# Changing a minibinder against a Thalassomonas STAS domain

A phenylalanine on a loop, lying beside a helix that displays proline, valine and leucine side chains, was the landmark of this binding site. The target was a STAS domain-containing protein from Thalassomonas, and the binder was a 74-residue minibinder that faced it with two helices.

Target sequence: MITIMDIIPNQDATGSQVMLNGQLDNSQCDALKHSIERLADNGAEVIELNCSRLRFMTGAGAGQINALLSRYSQLRLTQVSEPVAALLQLCGIIPSSPRTNQP

Starting design: SEESNDELMIRMIGSAIKEMFAAGVISKPGSFEFRRRARRYHRAFSDAYASGKFSPEAQEAFRILERFLENNDE

A model of the two together, with the target as the first chain:
């Protein structure tokens, strides 16, 4: 159903990637945390959390992302879908954009 | 089987609010800011909700958001 983890080796020494696929829920928060921790411990200068395949996230998932972003300045979210971005913005994890005239 | 972005968005927001109350967890430093942003989403989706275009699941999620805002207006 949901595969939370693809770690894609970077093509240079400056970055690493974790791919989120499907849904980030409570049961997967520790695995995400440990994947990011391992990359940081290995000296990754940039860690990309790729959200292109992330369809849904629970509040606990958002909280885990918040904790990781607070802890690791080299961690960035990439390719965040509009619905996931809305949740992260609601929670104050990423900057808000004005939402007007949405269907 | 595909849900609109708006329906997915409101469902995710409603689910997170429900989880917050059940577990007593979600980002707290922005309680005021969280409520302000939640009110913006409530306004943004109110026409779609009123028109009946939301799936039953999205309608229920919108009602969860609405009740949250009503209970915390004090």
């Amino acid at each position: 159903m949901i595969t939370i983890m693809d770690i894609i080796p970077n093509q240079d020494a400056t970055g690493s990637q974790v791919m989120l696929n499907g849904q980030l829920d409570n049961s997967q928060c520790d695995a995400l945390k440990h994947s990011i921790e391992r990359l940081a411990d290995n000296g990754a200068e940039v860690i990309e959390l790729n959200c292109s395949r992330l369809r849904f996230m629970t509040g606990a998932g958002a909280g885990q992302i918040n904790a990781l972003l607070s802890r690791y300045s080299q961690l960035r979210l990439t390719q965040v879908s509009e619905p996931v971005a809305a949740l992260l913005q609601l929670c104050g994890i990423i900057p808000s954009s004005p939402r007007t005239n949405q269907p | 089987s595909e849900e609109s972005n708006d329906e997915l968005m409101i469902r995710m927001i409603g689910s997170a609010i429900k989880e917050m109350f059940a577990a007593g967890v979600i980002s707290k430093p922005g309680s005021f800011e969280f409520r302000r942003r939640a009110r913006r989403y409530h306004r943004a989706f109110s026409d779609a909700y009123a028109s009946g275009k939301f799936s039953p699941e999205a309608q229920e999620a919108f009602r969860i958001l609405e009740r949250f805002l009503e209970n915390n207006d004090e």

At the start, the binder's first helix laid L8 and M12 against that phenylalanine, target F56, while binder E19 hydrogen-bonded to the backbone of target G59 and A60. From the second helix, binder F34, R37 and Y41 gathered around target L90. Each step was made on the running best and compared with it. The structures and binding effects, however plausible, were all computed and not measured.

1. The first step combined M9→Y and M12→I, and the prediction was that the pair greatly weakened binding. In the binder's first helix, M9 had rested on target E82, P83 and A86, while M12 had reached into a hydrophobic patch formed by target F56, M57, P83, V84 and L87. The variant could not be placed reliably on the target. A bulky ring and a branched side chain may have fitted poorly where flexible methionines had been, but their effects could not be separated. Both changes were dropped.

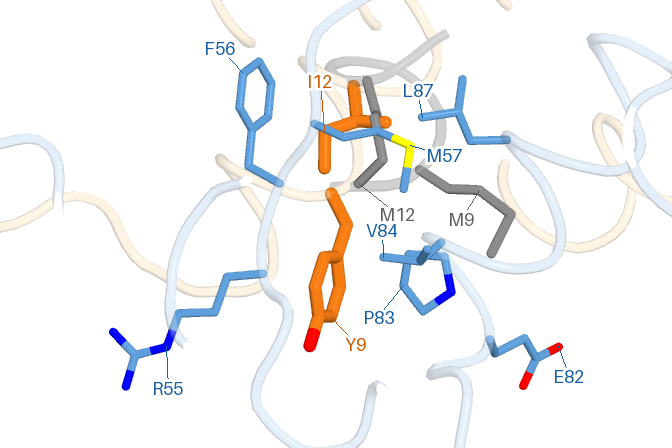
Binder M9→Y and M12→I near target F56, M57, E82, P83, V84 and L87, with old side chains in gray, new ones in orange and target residues in blue. Only one of the repeated predictions is pictured each time, with dashes for its possible hydrogen bonds; the text counts only contacts that most of the models share.

2. For M12→E together with R37→I, the computed binding outlook was strongly negative. No dependable binding position emerged. Glutamate would have brought a charge into the hydrophobic patch, and isoleucine could not reproduce the hydrogen bonds from binder R37 to the backbone of target Q89 and L90. Either could have been costly, and the starting design remained the running best.

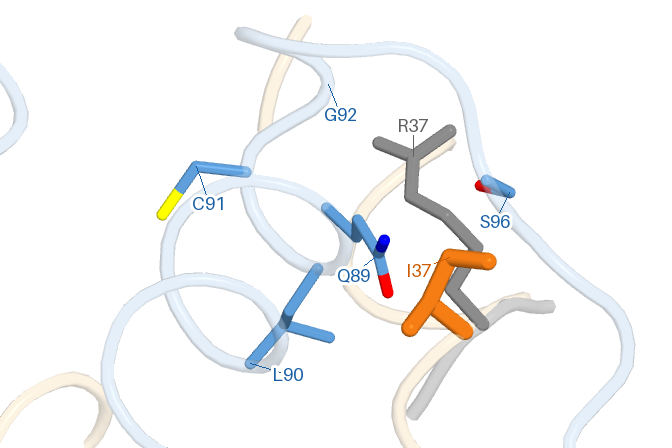
Binder R37→I, with the variant overlaid on the earlier design's pose, near target Q89, L90, C91, G92 and S96.

3. The thing to know about M9→A was that it strengthened the predicted interaction with the target. Alanine kept the contact with target P83 and gave up those that methionine had made with E82 and A86. A methyl group may have let the helices sit together more comfortably, without the cost of holding a long, flexible chain still. The change was carried forward.

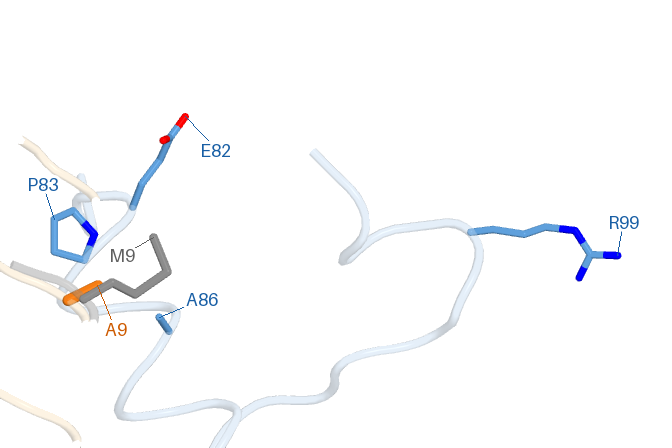
Binder M9→A beside target E82, P83, A86 and R99.

4. Put simply, I13→V was predicted to make the binder stick to the target far less tightly. Both side chains reached target L90 from the first helix, but in the variant binder F34 lost touch with target C91. Valine is one carbon smaller and may have left the packing around L90 looser, although the contacts hardly accounted for so large an effect. Isoleucine stayed.

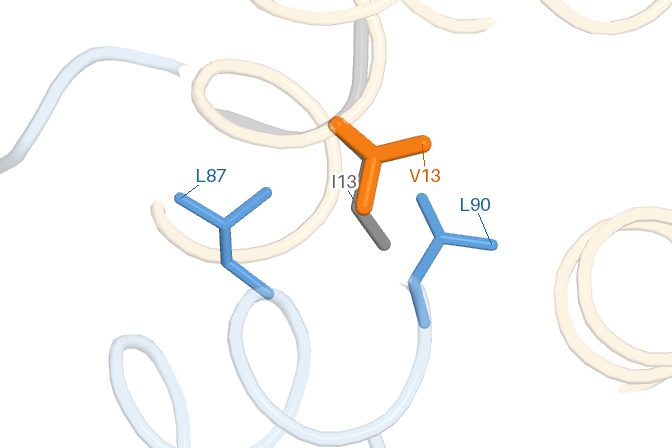
Binder I13→V beside target L87 and L90.

5. With E2→R, the modelled interaction between target and binder was essentially unaffected. Position 2 lay in a loop at the binder's amino terminus, where neither side chain made a lasting contact with the target. The charge reversal was probably too far from the interface to matter, and it was not kept.

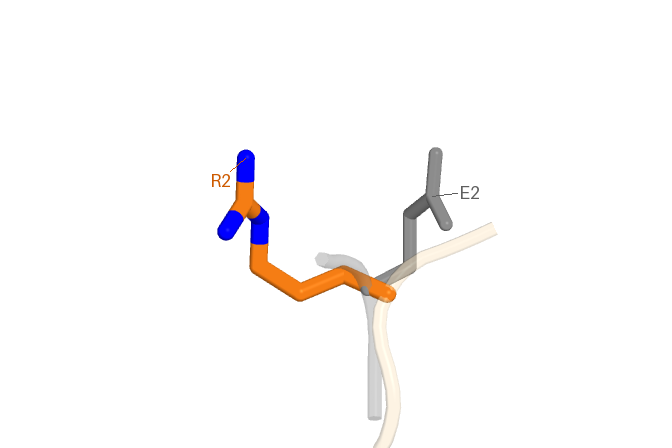
Binder E2→R, with no target residue close enough to be drawn.

6. The predicted grip of the M12→L variant loosened sharply. Leucine touched target F56, P83, V84 and L87, as methionine did in the running best, and also reached M57. However, the binder shifted on the target: its E19 lost the hydrogen bond to the backbone of target A60, and its F34 parted from target C91. The forked leucine may have fitted the patch only by displacing the binder, so that a conservative change was felt across the interface. Methionine was retained.

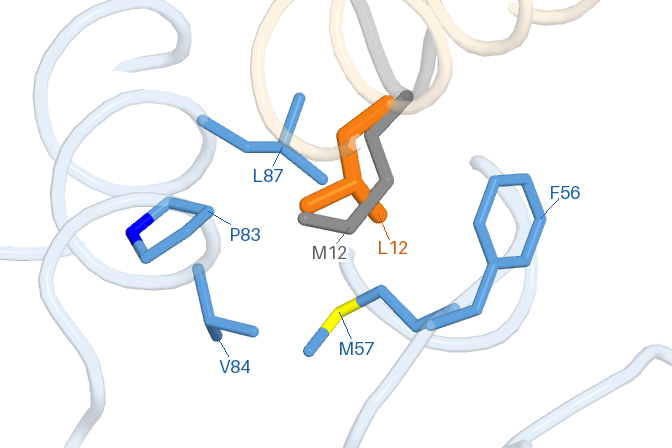
Binder M12→L among target F56, M57, P83, V84 and L87.

7. The expectation from modelling was that E74→D left binding about the same. This change shortened the binder's last residue while preserving its negative charge. Neither version of that loop residue engaged the target consistently, and the running best stood.

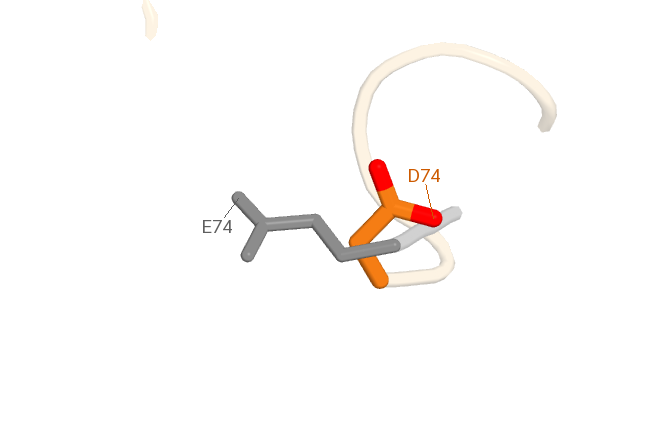
Binder E74→D, with no target residue near enough to appear.

8. For M20→F, the computed binding outlook was positive. Methionine at this position in the first helix had only grazed target C91, whereas phenylalanine settled against both C91 and G59. Glycine has no side chain and leaves its backbone open to approach, which plausibly suited a broad, flat ring. F20 joined A9 in the running best.

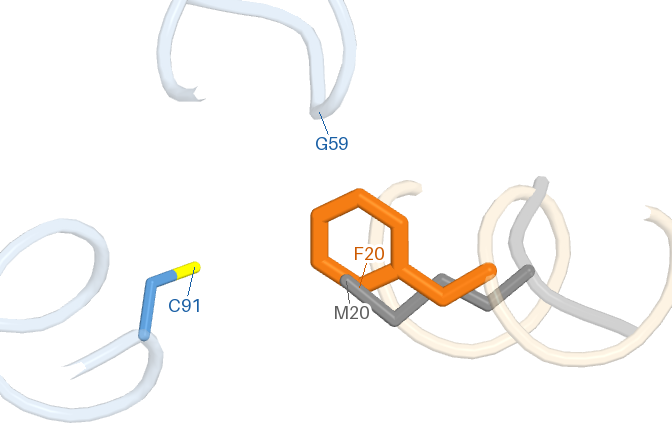
Binder M20→F beside target G59 and C91.

9. The main point about M12→L combined with Y41→L was that it severely weakened the predicted interaction. In the second helix, binder Y41 had lain against target A86 and L90 and hydrogen-bonded to Q89 and to the backbone of A86. A leucine side chain could form neither bond, and the variant had no trustworthy placement on the target. Since M12→L had already done badly alone, the result said little about position 41. Neither change was kept.

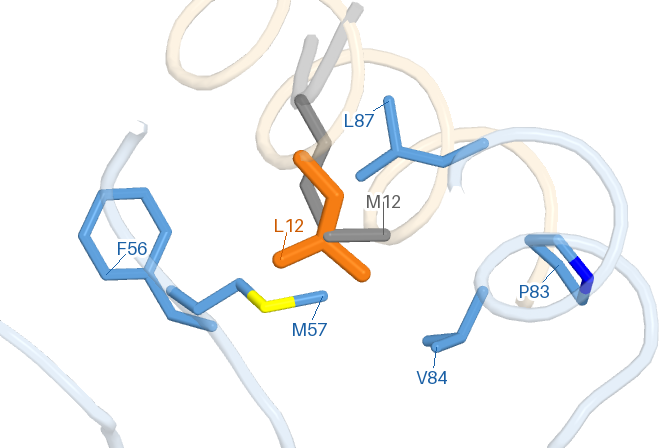
Binder M12→L with target F56, M57, P83, V84 and L87.

10. In plain terms, Y41→R with A44→Q was predicted to make the binder stick more tightly. Arginine preserved the packing against target A86 and L90, and exchanged the tyrosine's hydrogen bonds for one to target S96. Its long carbon stem and polar tip appeared to suit a place where a hydrophobic helix face met a loop. Binder Q44 brushed target A86 and Q89, where alanine had made no regular contact. Elsewhere, binder I13, R37 and R40 gained contacts with target A86, G92 and S96, respectively, while binder F34 lost target C91. Neither change was tried alone, so the gain belonged to the pair, and both were carried forward.

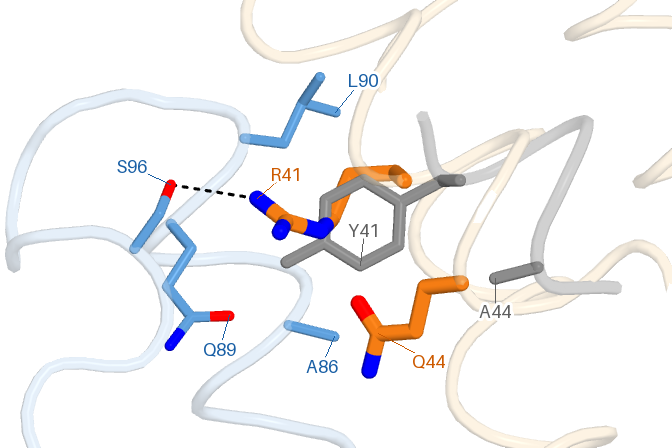
Binder Y41→R and A44→Q near target A86, Q89, L90 and S96.

11. With I17→D, the computed interaction suffered badly. Binder I17, in the first helix, had made only glancing contact with target L90, yet the variant could not be positioned with any certainty. Aspartate is costly to shield from water and is a poor helix former, so it may have disturbed either the interface or the binder's own fold. The change was discarded.

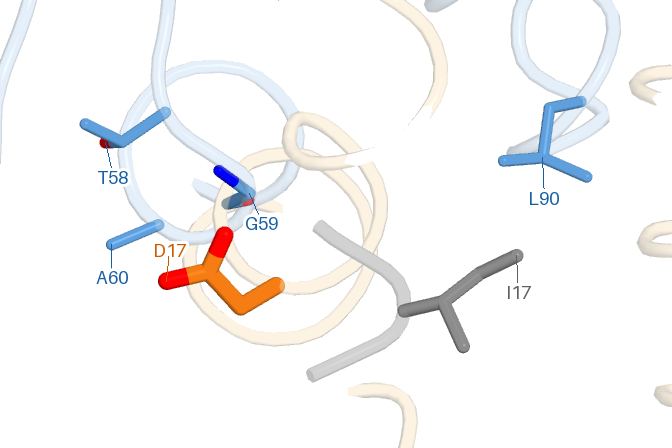
Binder I17→D, with the variant overlaid on the earlier design's pose, near target T58, G59, A60 and L90.

12. The predicted grip of the variant carrying N5→D and R37→Q loosened. Aspartate, early in the first helix, touched target P83 as asparagine had. Glutamine stayed against target L90 and found a hydrogen bond to S96, but lacked the arginine's bond to the L90 backbone and its contact with G92. Binder R41 gained a hydrogen bond to target Q89 while leaving L90, and binder I13 and R40 lost target A86 and S96, respectively. The shorter reach at position 37 was a plausible cause, as was the new negative charge near target E82. Neither change was adopted.

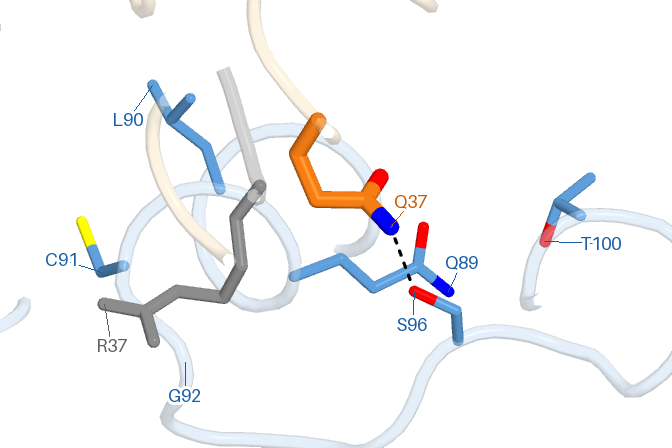
Binder R37→Q near target Q89, L90, C91, G92 and S96.

13. The prediction for M12→F was that it weakened binding greatly. The ring met target F56, P83, V84 and L87 but missed M57. Hydrogen bonds appeared from binder N5 to target E82 and from binder R41 to target Q89, while the contacts that binder I13, R37 and R40 had gained in step 10 disappeared. As with leucine, hydrophobicity alone seemed insufficient, and the patch apparently preferred a slender chain that could bend to fit it. M12 stayed.

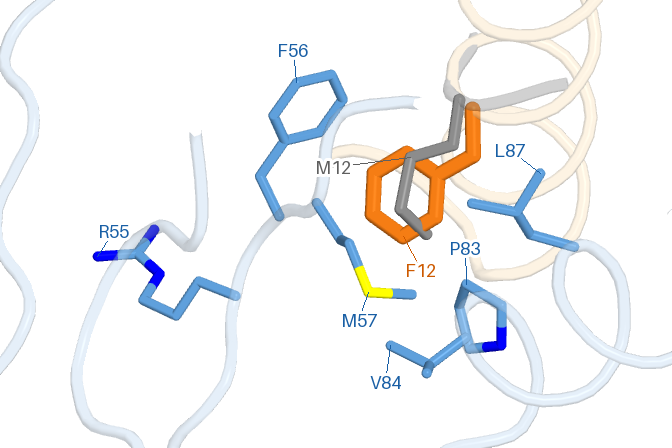
Binder M12→F among target R55, F56, M57, P83, V84 and L87.

14. For R37→H, the modelled binding outlook was strongly negative. Histidine lay against target Q89 and L90 but neither bonded to the L90 backbone nor reached G92. Binder R40 and R41 both lost their hold on target S96, and binder I13 lost target A86. Backbone carbonyls at the end of a helix are good partners for a long, positively charged hydrogen-bond donor, and the shorter, mostly neutral histidine was probably a poor substitute. Arginine was retained.

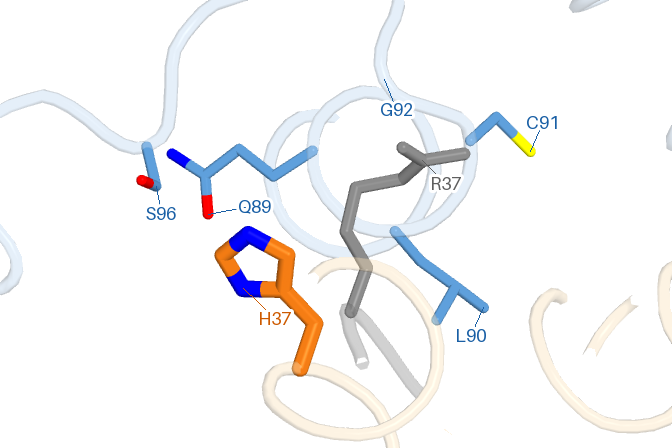
Binder R37→H near target Q89, L90, C91, G92 and S96.

15. The thing to note about N5→R was that it left the predicted interaction much as it was. Arginine kept the contact with target P83 and added a salt bridge to target E82. Such a pair at the edge of an interface competes with water and restrains a flexible side chain, which may have cancelled its benefit. The running best kept N5.

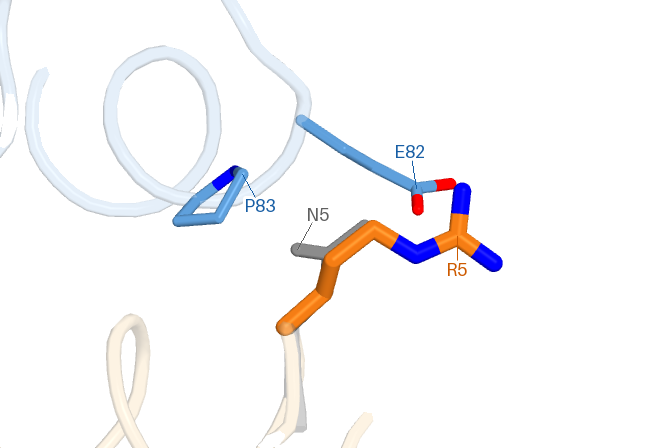
Binder N5→R beside target E82 and P83.

16. Put simply, N5→E with I17→F was expected to make the binder stick far less tightly. Glutamate still met target P83, and phenylalanine, like isoleucine, only skimmed target L90. Binder R41 switched its hydrogen bond from target S96 to Q89, and binder F45 lost target A86. These modest differences did not explain the size of the effect. Repulsion from target E82 and crowding around the larger ring were both possible, and both changes were dropped.

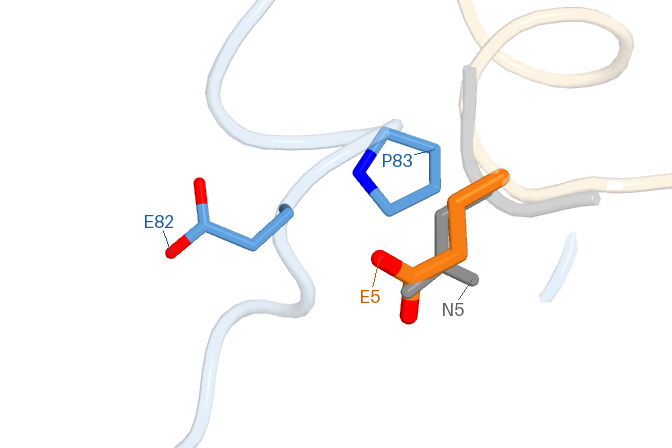
Binder N5→E beside target E82 and P83.

The best design overall was the one reached in step 10, carrying M9→A, M20→F, Y41→R and A44→Q. It was predicted to bind far better than the starting design, and its interface was modelled with confidence.

Final design: SEESNDELAIRMIGSAIKEFFAAGVISKPGSFEFRRRARRRHRQFSDAYASGKFSPEAQEAFRILERFLENNDE

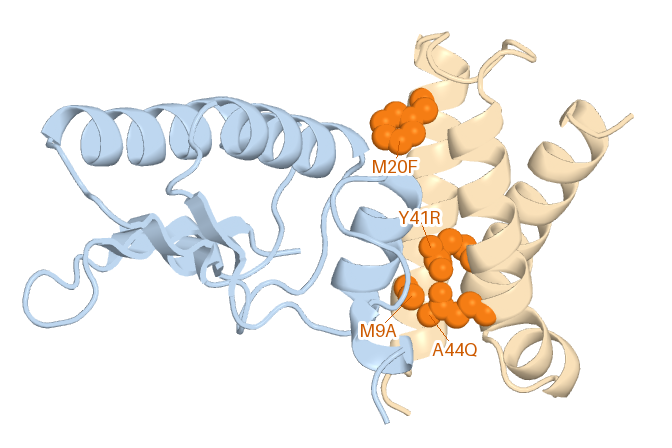
The whole final complex, with the target in pale blue, the binder in pale orange and the side chains that differ from the start as orange spheres.

On the binder's first helix, the predictions favored hydrophobic side chains closely matched to the space available. Methionine suited position 12, against target F56, M57, P83, V84 and L87, with binder L8 alongside. A small alanine suited position 9 opposite target P83, isoleucine suited position 13 against target A86 and L90, and an aromatic ring suited position 20 over target G59 and C91. Binder E19 supplied hydrogen bonds to the target backbone, although, like L8, it was never varied.

On the second helix, they favored long hydrogen-bond donors that could also pack: arginine at position 37 for the backbone of target L90, and arginine at position 41 for target A86, L90 and S96, the latter tested only with glutamine at position 44. Binder F34, R40 and F45 completed this face.

The predictions argued against branched, aromatic or charged replacements for binder M12, with leucine and phenylalanine giving the cleanest evidence. They also disfavored shorter side chains at binder positions 13 and 37 and aspartate at position 17. Acids at position 5 and phenylalanine at position 17 remained suspect, having appeared only in paired changes, while the changes near the chain ends and an added salt bridge to target E82 offered no predicted gain.